A minibinder against bacterial malate synthase

An arginine stands near the end of a helix in bacterial malate synthase, its positive charge right beside a patch of largely nonpolar side chains. It is the most distinctive residue of the site addressed here by an 84-residue helical minibinder.

The target: MLIETLPAVFQMDEILHALRDHIVGLNCGRWDYIFSYIKTLKNYPDRVLPDRQAVTMDKPFLNAYSRLLIKTCHKRGAFAMGGMAAFIPSKDEERNNQVLNKVKADKALEANNGHDGTWIAHPGLADTAMAVFNDILGSRKNQLEVLREQDAPITADQLLAPCDGERTEEGMRANIRVAVQYIEAWISGNGCVPIYGLMEDAATAEISRTSIWQWIHHQKTLSNGKPVTKALFRQMLGEEMKVIASELGEERFSQGRFDDAARLMEQITTSDELIDFLTLPGYRLLA

The starting binder: GFEEFLKKLEKLAEENPKAKFWYDVFKEDLTDEEKEDLGEAIKEIVEAAKNGDEEEKGRVIIKLLKKHGESAIMFWIVMHMFHF

Predicted complex (target, then binder):
């Protein structure tokens, strides 16, 4: 039985039902790998990741990781599931359509590599993901026969490869919104949510905050010329809190723990040292 | 060392199919040299953690990746996944 964690149980059940024929296997841990990459290589200026949404399955280090996991899982008759789509729907239909196209492309890469299915954070993506996998798998219910035995051995150079892509103001702002909203949900849940239950869904928040930490630490410049500083981050955090409030409405925003989430986000992102897990300082907010 | 790591993973495997899968991989698919080198890396990582030396943890992991590639990346991910 595959064990997965998601931000919302209701959404998890719908996704598992839609993909139930593919459920016996492992999530590839794509986000865990990206998070580990950042933590281990934090002091290497040429290993600073671009926008989170630019870190796609076609990047050399993720493709190498995906191929290795498929080989490892299928050798043992276990399903190799693709990574969770890092998508939070908005009311802006143009933005949603752009994100859906990126999800389609990413899931096609996963299916073509030999993944048996995928995990979706929001039920609105289930039809899209199923359509992509059904098209590539045809009448097949899985790809367990894809053993990748003829792949060349995967090397450290591949697994540690630099990742090209832009670092944009929009990407930084999206990371702030994602991280704050995931942190708010986590601290509002009950303070007793198992760490494993939140960690796979929290990986997006972990990547978002650690990516911004990297950009500050290595003094990166956004594509629009702005240097990424603690001051710029604090300014953007304040502005994105207003965006979140506008999107959710005053009543919902004031009833949440968004101020606590923003304080935690600031603390862990502007720290001189990279904090290992957001849950360490976040635990104090629950006690 | 490696035996303690494997024992912790075995305990997790009683309730967690992901842990069961990785337990079987580390128990059955590694060479003796890989097990020995992982065991040494685990000792170095534990010592670095006691000293708060995140740079040393990173150096140990990178060294392991350069020598053993595939098994080291799996170990690296499992350490993160289960908070070892």
């Amino acid at each position: 039985m595959l064990i997965e964690t998601l931000p919302a149980v209701f959404q998890m059940d719908e996704i598992l039902h839609a993909l139930r024929d593919h459920i016996v296997g492992l999530n590839c841990g794509r986000w865990d790998y990206i998070f580990s990459y950042i933590k281990t290589l934090k002091n290497y200026p040429d290993r600073v990741l671009p926008d989170r949404q630019a870190v796609t399955m076609d990047k050399p280090f993720l493709n190498a990781y995906s191929r290795l996991l498929i080989k490892t899982c299928h050798k043992r008759g276990a399903f190799a599931m693709g990574g969770m789509a890092a998508f939070i729907p908005s009311k802006d239909e143009e933005r949603n359509n752009q994100v859906l196209n990126k999800v389609k492309a990413d899931k096609a890469l996963e299916a073509n590599n030999g993944h048996d299915g995928t995990w979706i954070a929001h039920p609105g993506l289930a039809d899209t993901a199923m359509a992509v996998f059904n098209d590539i798998l045809g009448s097949r219910k899985n790809q367990l026969e894809v053993l990748r035995e003829q792949d060349a051995p995967i090397t450290a150079d591949q697994l540690l490869a630099p990742c090209d892509g832009e670092r944009t103001e929009e990407g930084m702002r999206a990371n702030i919104r994602v991280a704050v909203q995931y942190i708010e949900a986590w601290i509002s849940g009950n303070g007793c949510v198992p760490i494993y239950g939140l960690m796979e869904d929290a990986a997006t928040a972990e990547i978002s905050r650690t990516s911004i930490w990297q950009w500050i630490h290595h003094q990166k410049t956004l594509s629009n010329g702005k240097p990424v500083t603690k001051a710029l981050f604090r300014q953007m955090l304040g502005e994105e809190m207003k965006v979140i409030a506008s999107e959710l409405g005053e009543e919902r925003f004031s009833q949440g723990r968004f101020d606590d989430a923003a304080r935690l986000m600031e603390q862990i992102t502007t720290s001189d040292e990279l904090i290992d897990f957001l849950t360490l300082p976040g635990y104090r907010l629950l006690a | 060392g490696f035996e303690e790591f494997l024992k912790k993973l075995e305990k997790l495997a009683e309730e967690n199919p992901k842990a069961k899968f990785w337990y079987d991989v580390f128990k059955e698919d590694l060479t003796d040299e890989e097990k020995e080198d992982l065991g040494e890396a685990i000792k170095e990582i534990v010592e670095a953690a006691k000293n708060g030396d995140e740079e040393e943890k990173g150096r140990v992991i990178i060294k392991l990746l350069k020598k053993h590639g595939e098994s080291a990346i799996m170990f690296w991910i499992v350490m993160h996944m289960f908070h070892f």

All structures and binding outcomes here are computed, and none has been checked by experiment.

At the start, the binder's second helix lies against that arginine, the target's Arg76, and the patch around Leu26 and Thr72. Its fourth and fifth helices cover a stretch that includes the target's Tyr33, Thr40, Leu68 and Leu160. Each trial makes one or more replacements in the running best and is compared with it.

Once E28D+W76S is made, the predicted interaction with the target is about the same as in the starting design. The binder's shorter Asp28 keeps the salt bridge to the target's Arg76. Its Trp76 lay across the target's Tyr33, Ser36, Tyr37 and Thr40, whereas serine only hydrogen-bonds to Ser36. The contacts do not explain why losing so much surface costs so little. Neither replacement is kept.

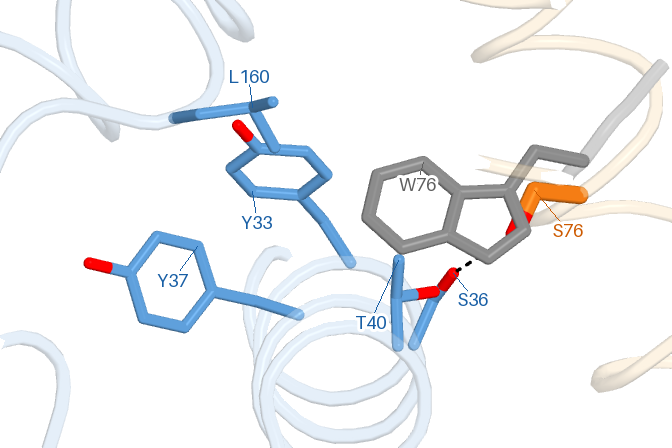
W76S near the target's Tyr33, Ser36 and Thr40, with the old side chain gray, the new one orange and target residues blue. Only one of the repeated predictions is pictured each time, with dashes for its possible hydrogen bonds; the description keeps to bonds found in a majority of the models.

The E70V variant's engagement with the target likely fades, and no reliable bound structure emerges. The binder's Glu70 rested against the target's Leu68 and Ile154, formed a salt bridge with Lys71 and hydrogen-bonded to the backbone of Ile154. Valine can make neither polar interaction, which probably accounts for the loss. The glutamate stays.

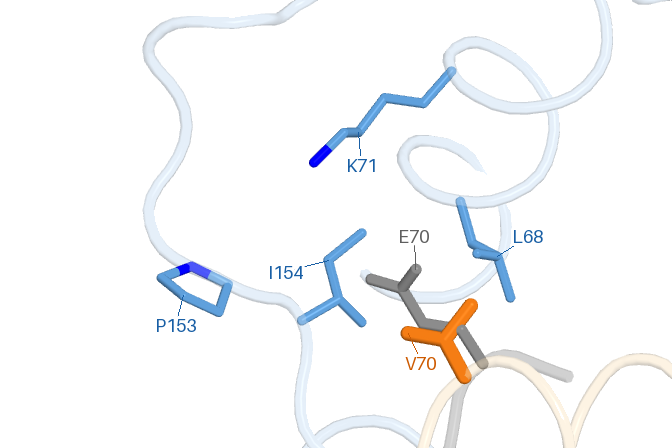
E70V with the target's Leu68, Lys71 and Ile154.

With M74K, the modelled affinity of the binder for the target stays about where it was. Methionine touched the target's Leu68, and lysine reaches both Leu68 and Thr72 as the binder shifts. Lysine's long hydrocarbon stem can plausibly stand in for methionine, but the replacement is not adopted.

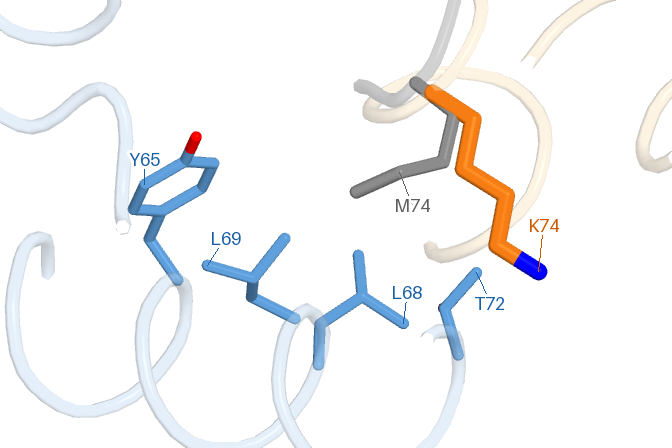
M74K with the target's Leu68 and Thr72.

The L12A+D29N variant is expected to lose affinity for the target, and its placement becomes uncertain. The binder's Asp29 formed salt bridges with the target's Lys75 and Arg76, which neutral asparagine cannot do. Leu12 had no consistent target contact, though shrinking it might loosen the binder's own fold. Either could be responsible, and both are dropped.

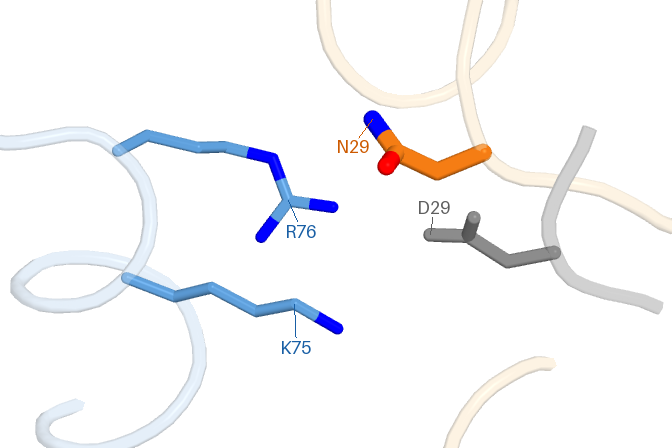
D29N with the target's Lys75 and Arg76.

With F21E in place, the binder is predicted to underperform the running best, with no dependable binding arrangement. Its Phe21 nestled among the target's Leu26, Thr72, Cys73, Arg76 and Ala78. An acid might seem a natural partner for the arginine, but this mostly nonpolar patch apparently suits a ring better than a charge that must shed water to enter. Phenylalanine stays.

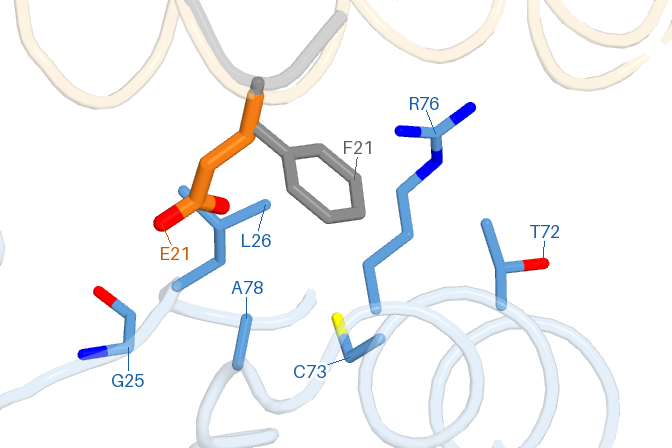
F21E laid onto the earlier design's pose, with the target's Leu26, Cys73 and Arg76.

Once G58N+I62V+L65I is made, the computed interaction with the target is strengthened. All are in the binder's fourth helix. Where glycine only grazed the target's Thr40, asparagine sits against it and hydrogen-bonds to the backbone of Lys39. Val62 has a lighter hold on the target's Thr40 and Leu41 than isoleucine had, while Ile65 keeps the target's Leu160 and adds Ala156. The binder also shifts, so no single replacement can take the credit. This becomes the running best.

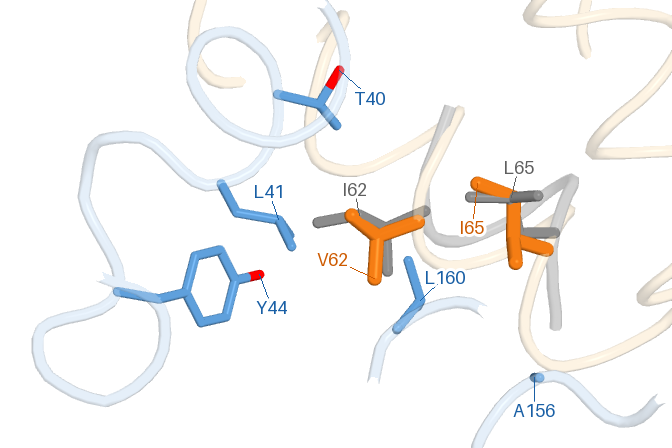
I62V and L65I with the target's Thr40, Leu41, Ala156 and Leu160.

The E55D variant's engagement with the target likely intensifies. The binder's glutamate only brushed Asn43 in a target loop, and aspartate hydrogen-bonds to it. The charge is unchanged, so the shorter side chain probably just places it better. The replacement is carried forward.

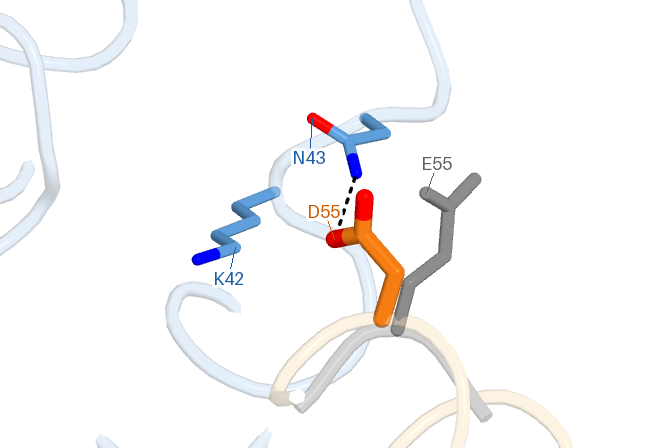
E55D with the target's Lys42 and Asn43.

With I61R+I73F+M81F, the predicted affinity falls. The binder's Arg61 largely gives up isoleucine's contact with the target's Thr40. Phe73 adds the target's Tyr65 to its neighbors Tyr33, Leu68 and Leu159, and Phe81 newly meets the target's Asp32. The binder shifts, and its His80 loses a hydrogen bond to the target's Ser36. The added bulk may prevent a close fit, and the set is discarded.

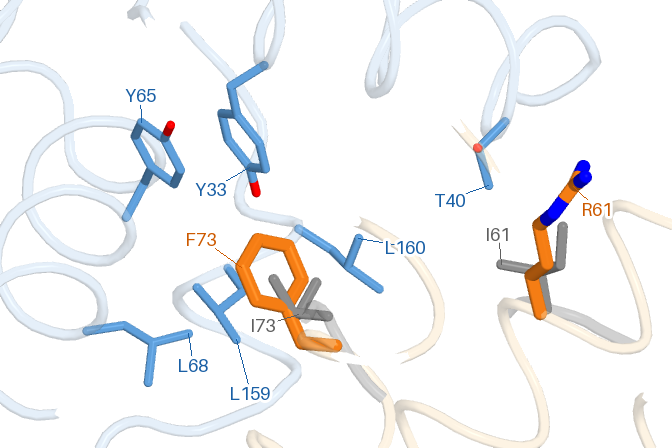
I73F and I61R with the target's Tyr33, Thr40, Tyr65 and Leu68.

The K18E+G69P variant is expected to gain affinity for the target. The binder's Glu18 keeps lysine's contact with the target's Leu26, though not its hydrogen bond to Asn27 in this model. Gly69 hardly reached the target, whereas proline settles against Thr155 and Ala156 and may also steady the start of the binder's fifth helix. Meanwhile the binder's His80 moves its hydrogen bond from the target's Ser36 to Asp32. Both replacements join the running best, their separate contributions unknown.

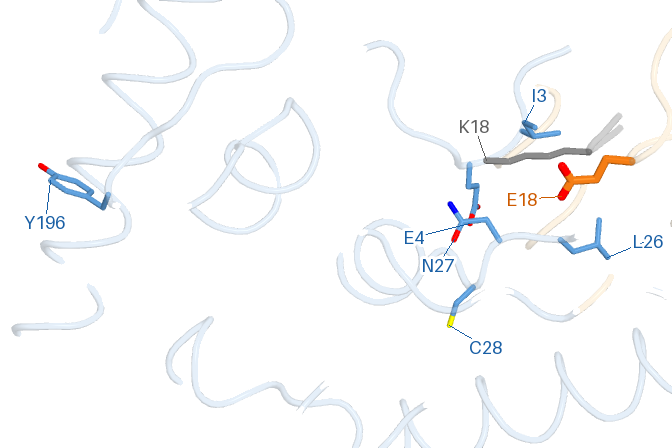
K18E with the target's Glu4, Leu26 and Asn27.

With F21W+E70W in place, the binder appears in the model to underperform the running best. Its Trp21 touches the same target residues as phenylalanine did. Trp70 keeps the target's Leu68 and hydrogen-bonds to Thr72, but loses Ile154 and the Lys71 salt bridge. That lost charge pair would fit the E70V result, although the larger ring at 21 may also be a burden. Neither is retained.

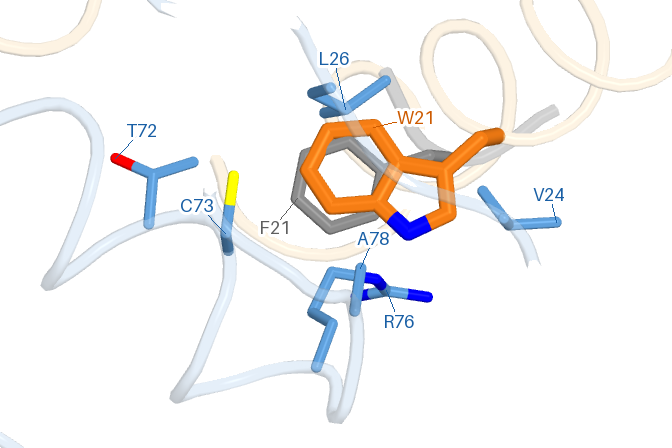
F21W with the target's Leu26, Thr72, Cys73 and Arg76.

Once F82Q is made, the predicted interaction is essentially preserved. Neither side chain holds a lasting contact with the target here, which likely explains the indifference. The binder's His80 swings from the target's Asp32 back to Ser36 at no evident net cost. The running best is unchanged.

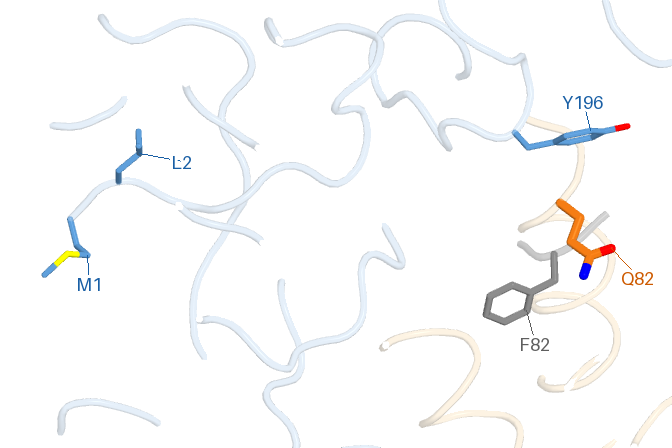
F82Q with the target's Met1, Leu2 and Tyr196.

The I73V variant's engagement with the target likely grows stronger. Valine keeps the target's Tyr33, Leu68 and Leu159 and lets go of Tyr65, while the binder's Trp76 gains contact with the target's Leu160. Removing one methyl group may let the helix seat more snugly, a reading consistent with the earlier decline when phenylalanine was among the replacements. Valine is carried forward.

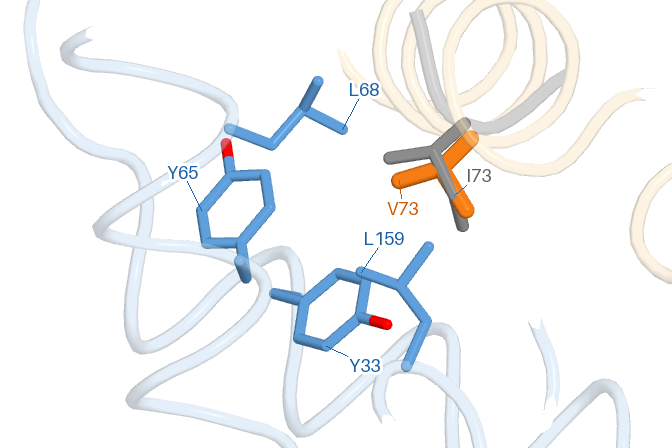
I73V with the target's Tyr33, Tyr65, Leu68 and Leu159.

With F21N+H80V, the computed affinity falls sharply. The binder's Asn21 merely skims the target's Arg76 and Ala78, abandoning the rest of the patch. Val80 loses histidine's hydrogen bond to the target's Asp32 and its contact with Phe35. The binder docks differently, perhaps because widely separated footholds weaken together. The pair is rejected.

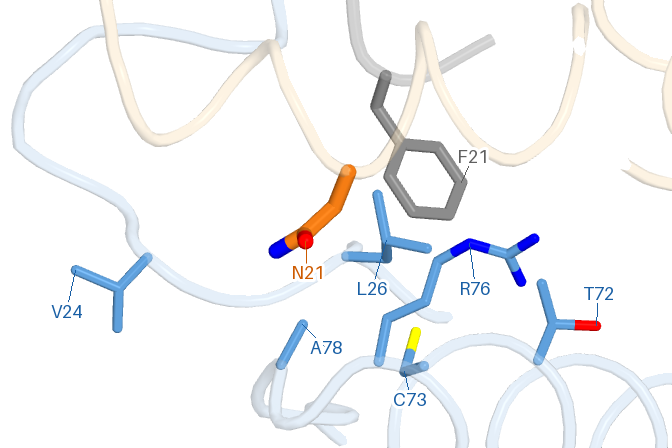
F21N with the target's Leu26, Thr72, Arg76 and Ala78.

The N58E+E70D variant is expected to lose a great deal of affinity. The binder takes up a different position, in which Glu58 pairs with the target's Lys42 instead of bonding to the Lys39 backbone. Asp70 loses the target's Leu68 and Lys71 and only grazes Ile154, Thr155 and Ala156. Aspartate may be too short despite its charge, though the change at 58 could matter as much. Both are dropped.

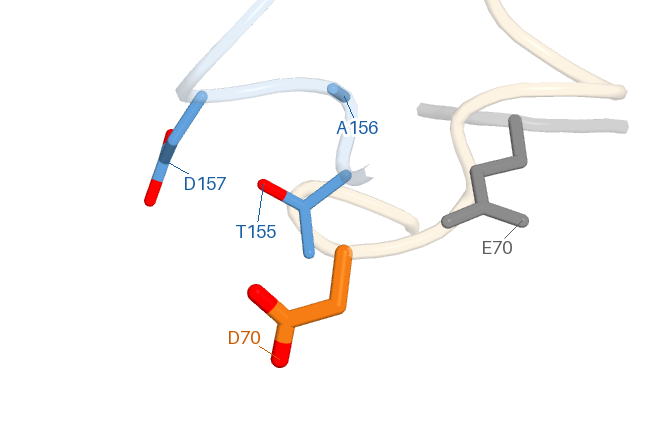
E70D with the target's Thr155, Ala156 and Asp157, the old binder laid onto the new pose.

With E18L+F21H+E70R in place, the binder is predicted to fall far short of the running best. Leu18 still touches the target's Leu26 but cannot make the hydrogen bond that Glu18 by now forms with the Asn27 backbone. The smaller, more polar His21 loses the target's Leu26 and Thr72. Arg70 retains only the target's Leu68 and brings a positive charge to the spot that paired with Lys71. Each could contribute, and none is kept.

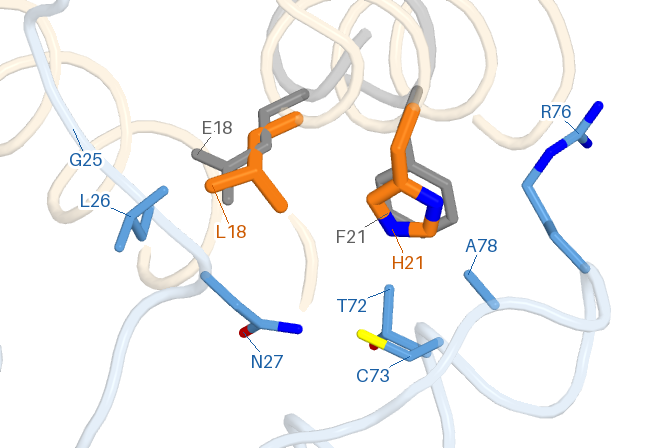
F21H and E18L with the target's Leu26, Asn27, Thr72 and Arg76.

The best design overall is the one from the I73V trial, carrying K18E+E55D+G58N+I62V+L65I+G69P+I73V. It is predicted to bind far better than the start, with a confidently modelled interface.

Its sequence: GFEEFLKKLEKLAEENPEAKFWYDVFKEDLTDEEKEDLGEAIKEIVEAAKNGDEDEKNRVIVKLIKKHPESAVMFWIVMHMFHF

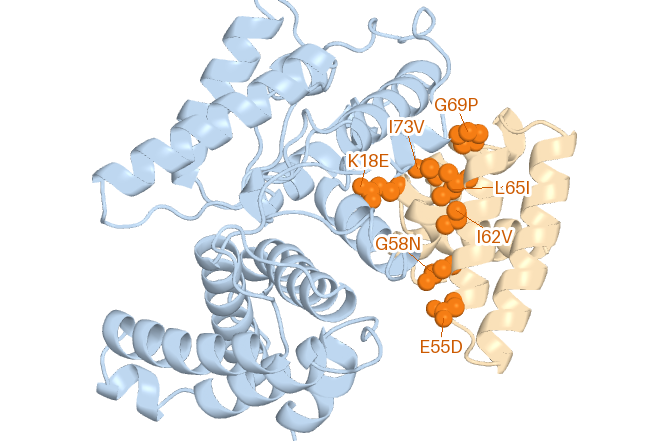
The whole final complex, with the target pale blue, the binder pale orange and side chains that differ from the start as orange spheres.

For this target, the predictions favor phenylalanine at binder position 21, filling the patch between the target's Leu26 and Arg76, with acids at binder positions 28 and 29 to meet that arginine. They favor glutamate at 70, long enough to lie along the target's Leu68 and pair with Lys71. Every variant that changes 21 or 70 fares worse, and single replacements implicate each position directly.

Elsewhere they favor compact side chains: aspartate at binder position 55 for the target's Lys42 and Asn43, and valine at 73 among the target's Tyr33, Leu68 and Leu159. The binder's Asn58, Ile65 and Pro69 make useful-looking contacts, though each arrives with other replacements. Binder positions 74 and 82 seem tolerant, and even the extensive contacts of its Trp76 are not shown to be essential. The changes to avoid, on these predictions, are a polar or charged side chain at 21, loss of glutamate's charge or reach at 70 and, less certainly, extra bulk at 73.